Mutating a minibinder against an IraD/Gp25-like protein

The target is an IraD/Gp25-like domain-containing protein from Gammaproteobacteria: MAAGMNESNGAMITGLAELKQRIQRCLRTRKGTLPLRPLFGSNLPELIDAKMTPGFDVDVYAEVAATLAEPANEFRDEFTLHRSYLEIDGHNTVITLEGEYLISGEPVTLEGVRPWA

The starting minibinder is: SPFYSPPELLEILVSDSSKHPLVVQLARRFKKAGLIDDVKTVLDYAKEHSDDQELIEKVREVYEAN

Here is the predicted structure of the unmutated complex.
């Protein structure tokens, strides 16, 4: 990318914001609720509905990885997940995703992902 | 705050024997999701870093199940 081009930086910023919103929407969508795309979404909504257990954070980490790896969700060509972490404070959950944005080849951090309301 | 990185998470869980049921739970979750390479990673880590034969046997069973 040429140094100092605002359009290039603006396009990457917009692309990352769009990717974050698509990931967030996907995580919030219960698998099986979209009749034309039954594999789209995640099982995270089911984890919230279940009683919290000592393994909840393990289940969340595994489900985020599974959601990003699911071909039907269409993230495999855009983002490779390296690390995720979450802050769970009562009813609030915020996820940070670290990985590679494959369109640019750059390491990126997607902060403020809220997989629940 | 907890984070996802297979070596870091596995080190935390395997080094504390009271958390070994969570290692099995992690493997089962990966298996259900079709992430077989991740199940193998959990198994290999447990075999290399733990003397808990029950943990290793349970993760192996998860890996080998159809």
């Amino acid at each position: 990318m040429a140094a100092g081009m605002n359009e290039s930086n603006g396009a990457m910023i917009t692309g990352l914001a769009e990717l974050k919103q698509r990931i967030q929407r996907c995580l919030r969508t219960r698998k099986g609720t979209l009749p034309l795309r039954p594999l789209f979404g995640s099982n995270l909504p089911e984890l919230i509905d279940a009683k919290m257990t000592p393994g909840f954070d393990v289940d969340v980490y595994a489900e985020v990885a599974a959601t990003l790896a699911e071909p039907a969700n269409e993230f495999r060509d855009e983002f490779t997940l390296h690390r995720s972490y979450l802050e769970i404070d009562g009813h609030n959950t915020v996820i940070t995703l670290e990985g590679e944005y494959l369109i640019s080849g750059e390491p990126v951090t997607l902060e403020g992902v809220r997989p629940w309301a | 705050s907890p984070f996802y990185s297979p070596p870091e998470l596995l080190e935390i869980l395997v080094s504390d024997s009271s958390k070994h049921p969570l290692v099995v739970q992690l493997a089962r979750r990966f298996k259900k999701a079709g992430l077989i390479d991740d199940v193998k990673t959990v198994l290999d880590y447990a075999k290399e870093h733990s003397d808990d034969q029950e943990l290793i046997e349970k993760v192996r069973e998860v890996y080998e199940a159809n």

All structures and binding outcomes here are computational predictions, and none has been measured.

The first mutant is D52->N, in a binder loop. The starting design, which is the current lead, has no reliable placement on the target, so D52 has no identifiable partner. Introduce this mutation and what you get is essentially no shift in predicted binding. Removing the charge leaves the placement just as uncertain, and D52 stays.

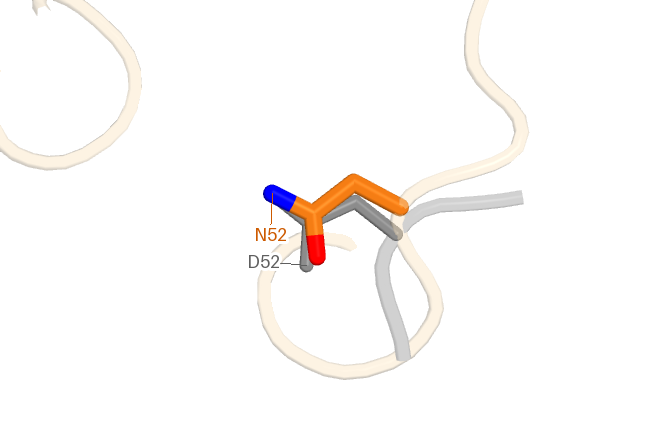
Binder mutation D52->N, with no target residue close enough to draw; close-ups show old side chains in gray, new ones in orange and target residues in blue. Throughout, dashed lines are the polar contacts of just the one model drawn; the text follows the consensus of the predictions, so the two can differ.

Next come L13->M in the binder's first helix and L26->F and R29->Y in its second, all without known partners. The modelled interface after these mutations is plausibly less stable. The binder still doesn't settle anywhere, so the cost can't be pinned on either new ring or on the methionine. The set is dropped.

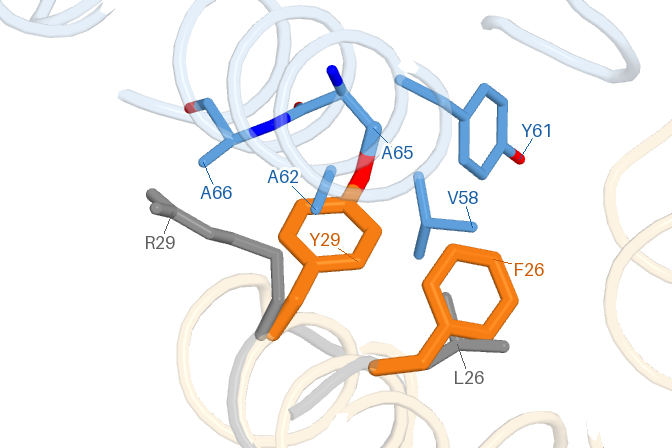
R29->Y and L26->F with target V58, Y61, A62, A65 and A66, the old binder overlaid on the new pose.

Y4->N takes a ring out of the binder's N-terminal loop, while R29->F puts one into helix 2. Neither old residue has defined contacts. The pair renders the binder less potent in the prediction and is discarded. Placement remains unresolved, though this is another setback that involves losing R29.

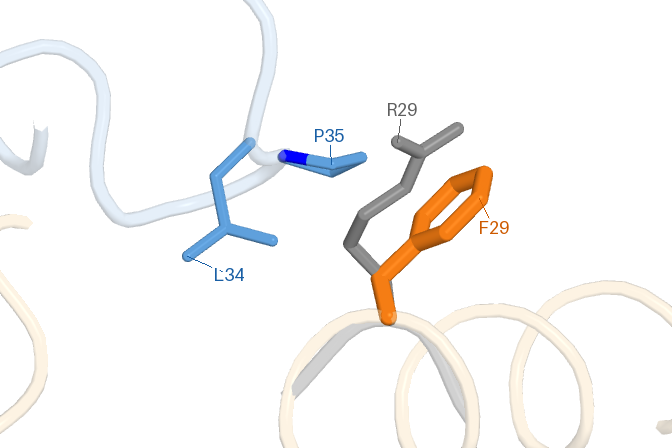
R29->F with target L34 and P35, the old binder overlaid on the new pose.

P2->L and Y4->D in that loop are combined with E8->R in helix 1, again at positions with no established contacts. Per the model, binding moves neither up nor down to any real degree. R8 now rests against Y85 on a target strand, while L2 and D4 find no lasting partner. A new contact evidently needn't bring a gain, and the current lead stands.

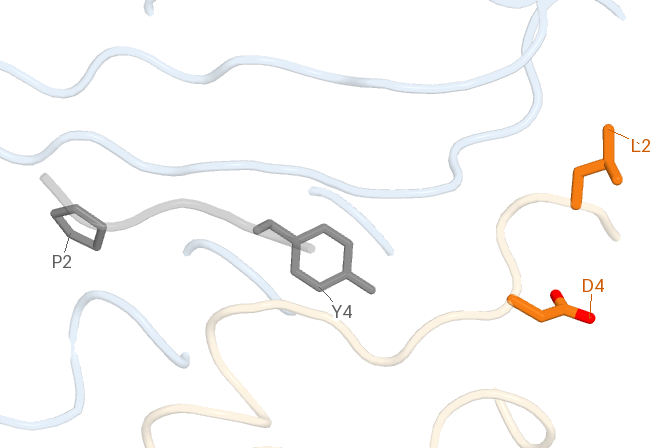
P2->L and Y4->D, the old binder overlaid on the new pose, with no target residue close enough to draw.

R29->T is tested alone, replacing a helix 2 arginine whose partners are undefined. The computed verdict is a binder likely looser than the current lead, so R29 stays. There is still no trustworthy complex to inspect, but this mutant isolates the position. The arginine's reach or positive charge may matter, since threonine, tyrosine and phenylalanine all lack that long, charged arm.

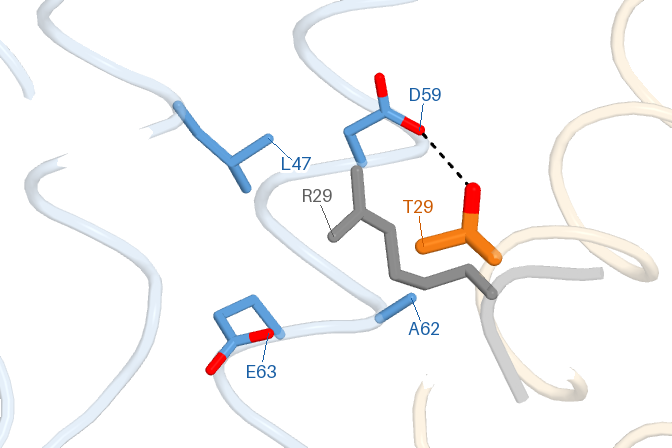
R29->T with target L47, D59, A62 and E63.

L35->F enlarges a hydrophobic residue in the loop after binder helix 2, where the leucine has no assignable contact. What this does to predicted binding is reduce it, and it is set aside. The ring may fit less well than leucine, but without a dependable placement that is a guess.

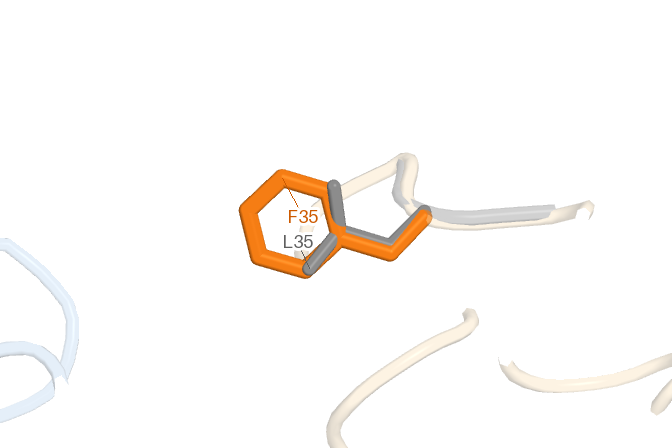
L35->F, the old binder overlaid on the new pose, with no target residue close enough to draw.

S1->K and F3->V alter the binder's N-terminal loop, and L22->I alters helix 2. None of the three has a known partner. Make these mutations and you get a decline in predicted binding. The complex stays ill-defined, so the added charge, lost ring and shifted branching can't be judged separately. None is kept.

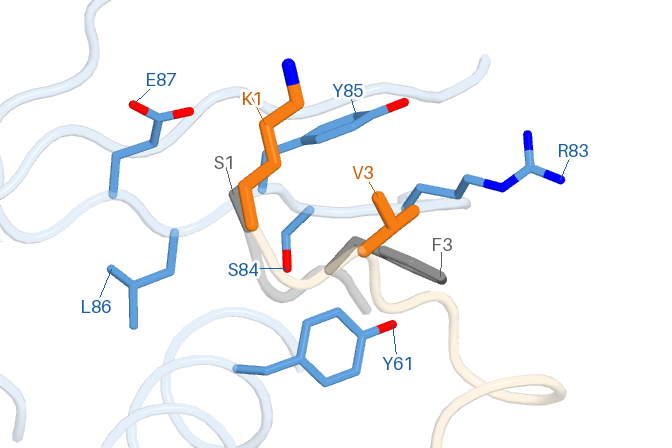
F3->V and S1->K with target Y61, R83, S84, Y85, L86 and E87.

Another mutant combines L13->N in helix 1 with Q25->M and A33->T in helix 2, all lacking defined contacts. The modelled interface is plausibly less stable, and the current lead is unchanged. Asparagine is a poor helix former and a polar substitute for leucine, but no reliable contacts are available to test that explanation.

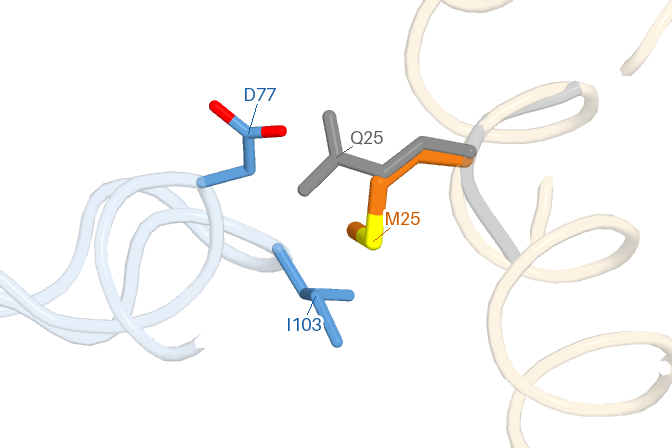
Q25->M with target D77 and I103, the old binder overlaid on the new pose.

R29->T returns with A33->I, a helical turn away, the partners of both still unknown. The pair renders the binder less potent by prediction and is dropped. The binder remains unplaced. Because R29->T was unfavorable alone, we learn only that isoleucine at 33 doesn't rescue it.

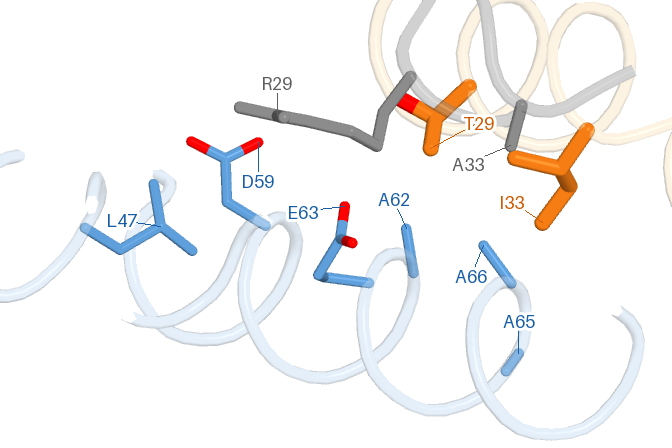
R29->T and A33->I with target L47, D59, A62, E63, A65 and A66.

F30->L shrinks a helix 2 side chain that likewise has no assigned contact. Per the model, binding moves upward, and this mutant becomes the current lead. The binder now takes a defined position, with L30 just grazing A62 on a target helix. So light a contact hardly explains the gain. More likely, the phenylalanine ring was keeping the helices from seating together, and leucine leaves room while staying hydrophobic.

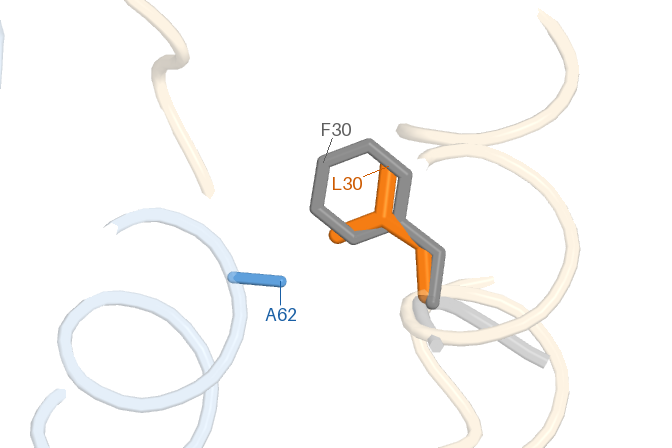
F30->L with target A62.

P6->G changes a residue in binder helix 1 that leans against R83 on a target strand. The computed result is a binder likely on par with the current lead. G6 makes a backbone-to-backbone hydrogen bond with target S84, which may simply offset the lost proline contact and added flexibility. P6 is retained.

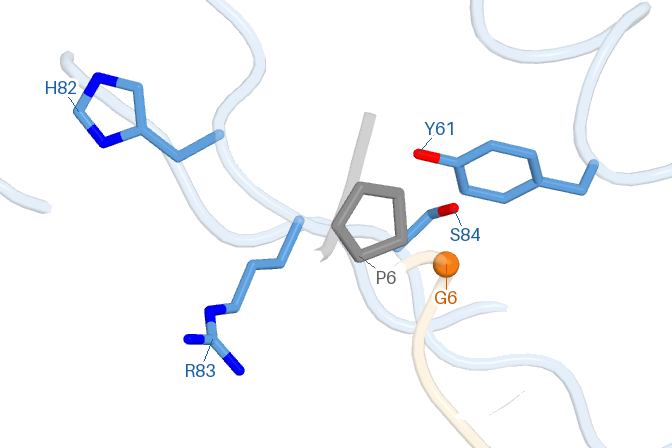
P6->G with target Y61, H82, R83 and S84.

L22->F and Q25->A both lie in helix 2. L22 brushes target P54, G55 and V58, where a loop leads into a helix, and Q25 hydrogen-bonds to target D59. What this mutant does to predicted binding is reduce it sharply, and it is discarded. The binder loses its defined placement. A ring may crowd the loop, and alanine can't make glutamine's side-chain hydrogen bond; either or both could be responsible.

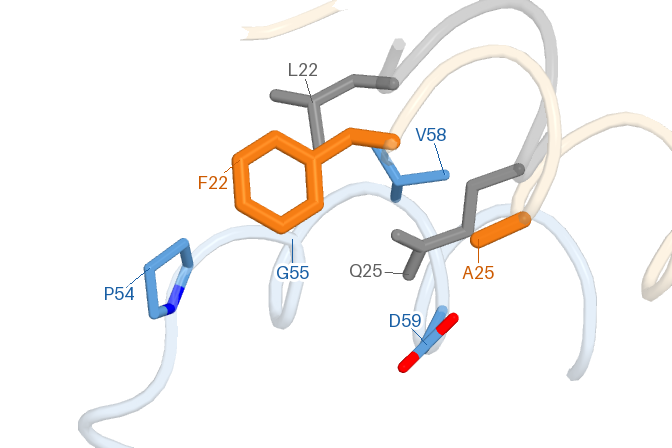
L22->F and Q25->A with target P54, G55, V58 and D59.

L9->D replaces a helix 1 leucine lying against target Y61, and A33->G trims a helix 2 alanine touching target A66. Introduce both and you get an improvement in predicted binding, making this the current lead. D9 has no persistent contact, and G33 only skims A66. Elsewhere, binder Q25 gains a hydrogen bond to the target's G55 backbone and nestles against D59, while binder R29 forms a salt bridge with target E46. Losing the methyl at 33 may let helix 2 settle closer, but neither mutation is tested alone.

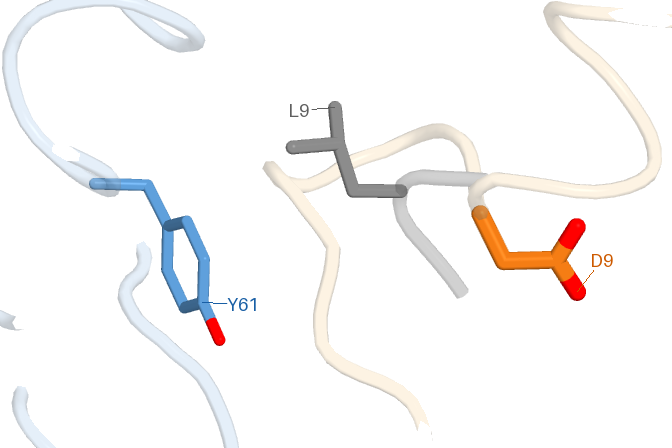
L9->D with target Y61.

P6->I and D9->L follow in helix 1, where P6 now touches target Y85 and D9 has no steady partner. The modelled interface is plausibly more stable, and both carry forward. I6 and the restored L9 lie against target Y61, which also hydrogen-bonds to the I6 backbone. Binder F3 gains contact with target Y85, binder E8 forms a salt bridge with target R83, and binder L22 sits more fully against target G55. Aliphatic side chains suit an aromatic surface like Y61, though the credit can't be divided. This also casts doubt on D9 as the source of the previous gain.

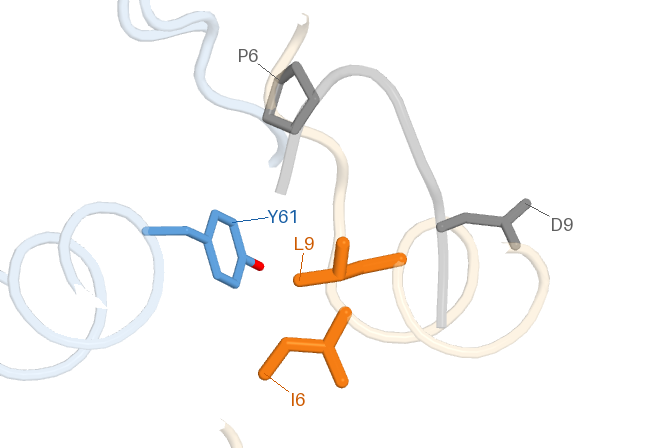
P6->I and D9->L with target Y61, the old binder overlaid on the new pose.

Q25->R replaces a helix 2 glutamine that hydrogen-bonds to the target's P54 and G55 backbone and to D59, against which it also rests. This renders the binder less potent in the model, so Q25 stays. R25 forms a salt bridge with D59 but gives up the backbone bonds. Glutamine's compact amide probably fits this spot better than a longer side chain, even one of complementary charge.

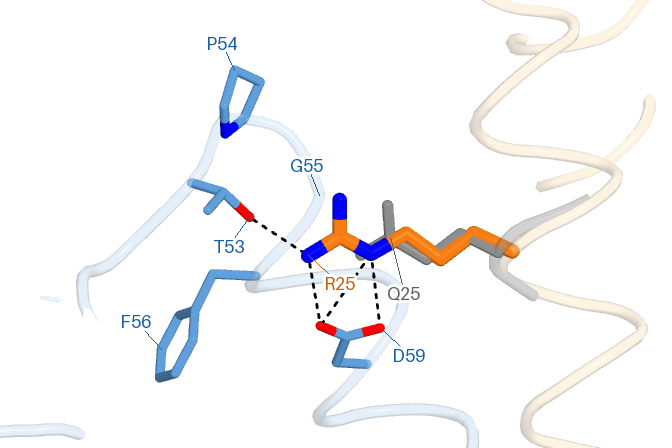
Q25->R with target T53, P54, G55, F56 and D59.

L22->T changes the helix 2 leucine that covers target P54 and G55. Per the model, binding moves steeply downward, and the mutant is dropped. The binder can no longer be placed reliably. Threonine is probably too short and polar to cover that loop. The earlier mutants carrying isoleucine and phenylalanine here also point toward leucine's particular shape, although both included other mutations.

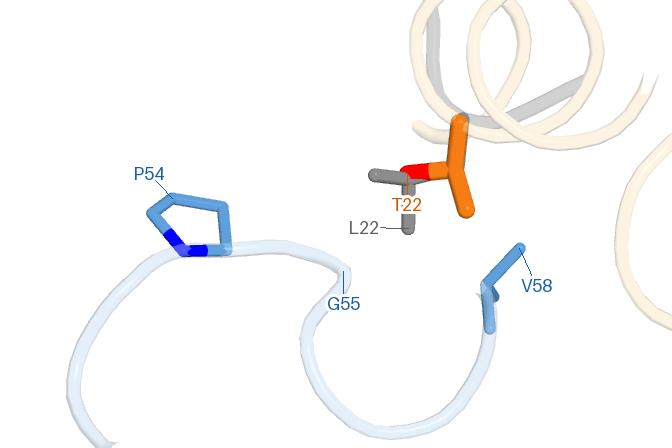
L22->T with target P54, G55 and V58, the mutant overlaid on the earlier design's pose.

P2->R changes a loop residue that grazes target Y85, and K32->A changes a helix 2 lysine salt-bridged to target E46. The computed verdict is a binder likely looser than the current lead, so neither is kept. R2 forms a salt bridge with target D57, which binder Y4 also touches and hydrogen-bonds. However, A32 has no lasting partner, binder I6 loses its hydrogen bond to Y61, and binder Q25 loses its bond to P54 and its close fit against D59. The new contacts apparently don't repay these losses, whichever mutation causes them.

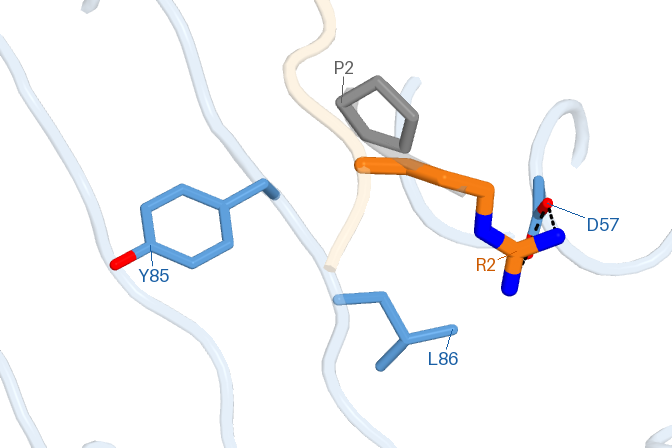
P2->R with target D57, Y85 and L86.

P2->G is combined with L10->T in helix 1 and R60->K in helix 4. P2 lightly touches target Y85, while the other two have no steady target contact. What this mutant does to predicted binding is improve it greatly, and it becomes the current lead. The G2 backbone hydrogen-bonds to target Y61, while the I6 backbone gives up that bond. I6 gains contact with target A65, and binder F3 with target R83 and E98. Glycine may free the loop to seat F3 against the strands, but T10 and K60, though still without partners, could contribute indirectly.

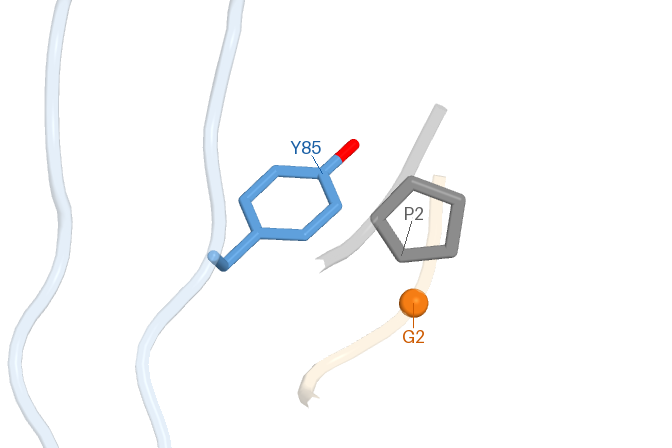
P2->G with target Y85.

That mutant is the best overall, predicted to bind far better than the start. It carries P2->G, P6->I, L10->T, F30->L, A33->G and R60->K, with L9 restored: SGFYSIPELTEILVSDSSKHPLVVQLARRLKKGGLIDDVKTVLDYAKEHSDDQELIEKVKEVYEAN

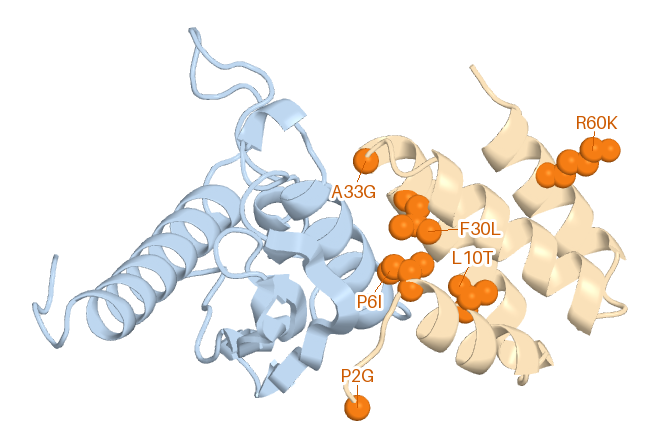
The whole final complex, with the target pale blue, the binder pale orange and side chains that differ from the start as orange spheres.

For this target, the predictions favor aliphatic side chains along the helix running through V58, Y61, A62, A65 and A66. Binder I6, L9, L13, L26, L30 and L35 cover it, and L22 covers G55 in the adjoining loop. Single mutations support leucine over phenylalanine at 30 and 35, and strongly over threonine at 22. Glycine at 33 belongs to the best design but is never isolated.

The target's acidic patch favors long, positive side chains: binder R29 pairs with E46, D59 and E63, and binder K32 with E46. Position 25 prefers glutamine, which bonds to both D59 and the G55 backbone.

At the target's strands, the favored design has a flexible G2, an aromatic F3 against R83, S84, Y85, T96 and E98, and an acidic E8 facing R83. Binder Y4 rests on Y61 and pairs its backbone with S84. These preferences rest on modelled contacts and combined mutations, so they are less certain.

The predictions argue against rings at binder positions 30 and 35, a short polar residue at 22, removing R29, and trading the backbone hydrogen bonds of Q25 for a salt bridge.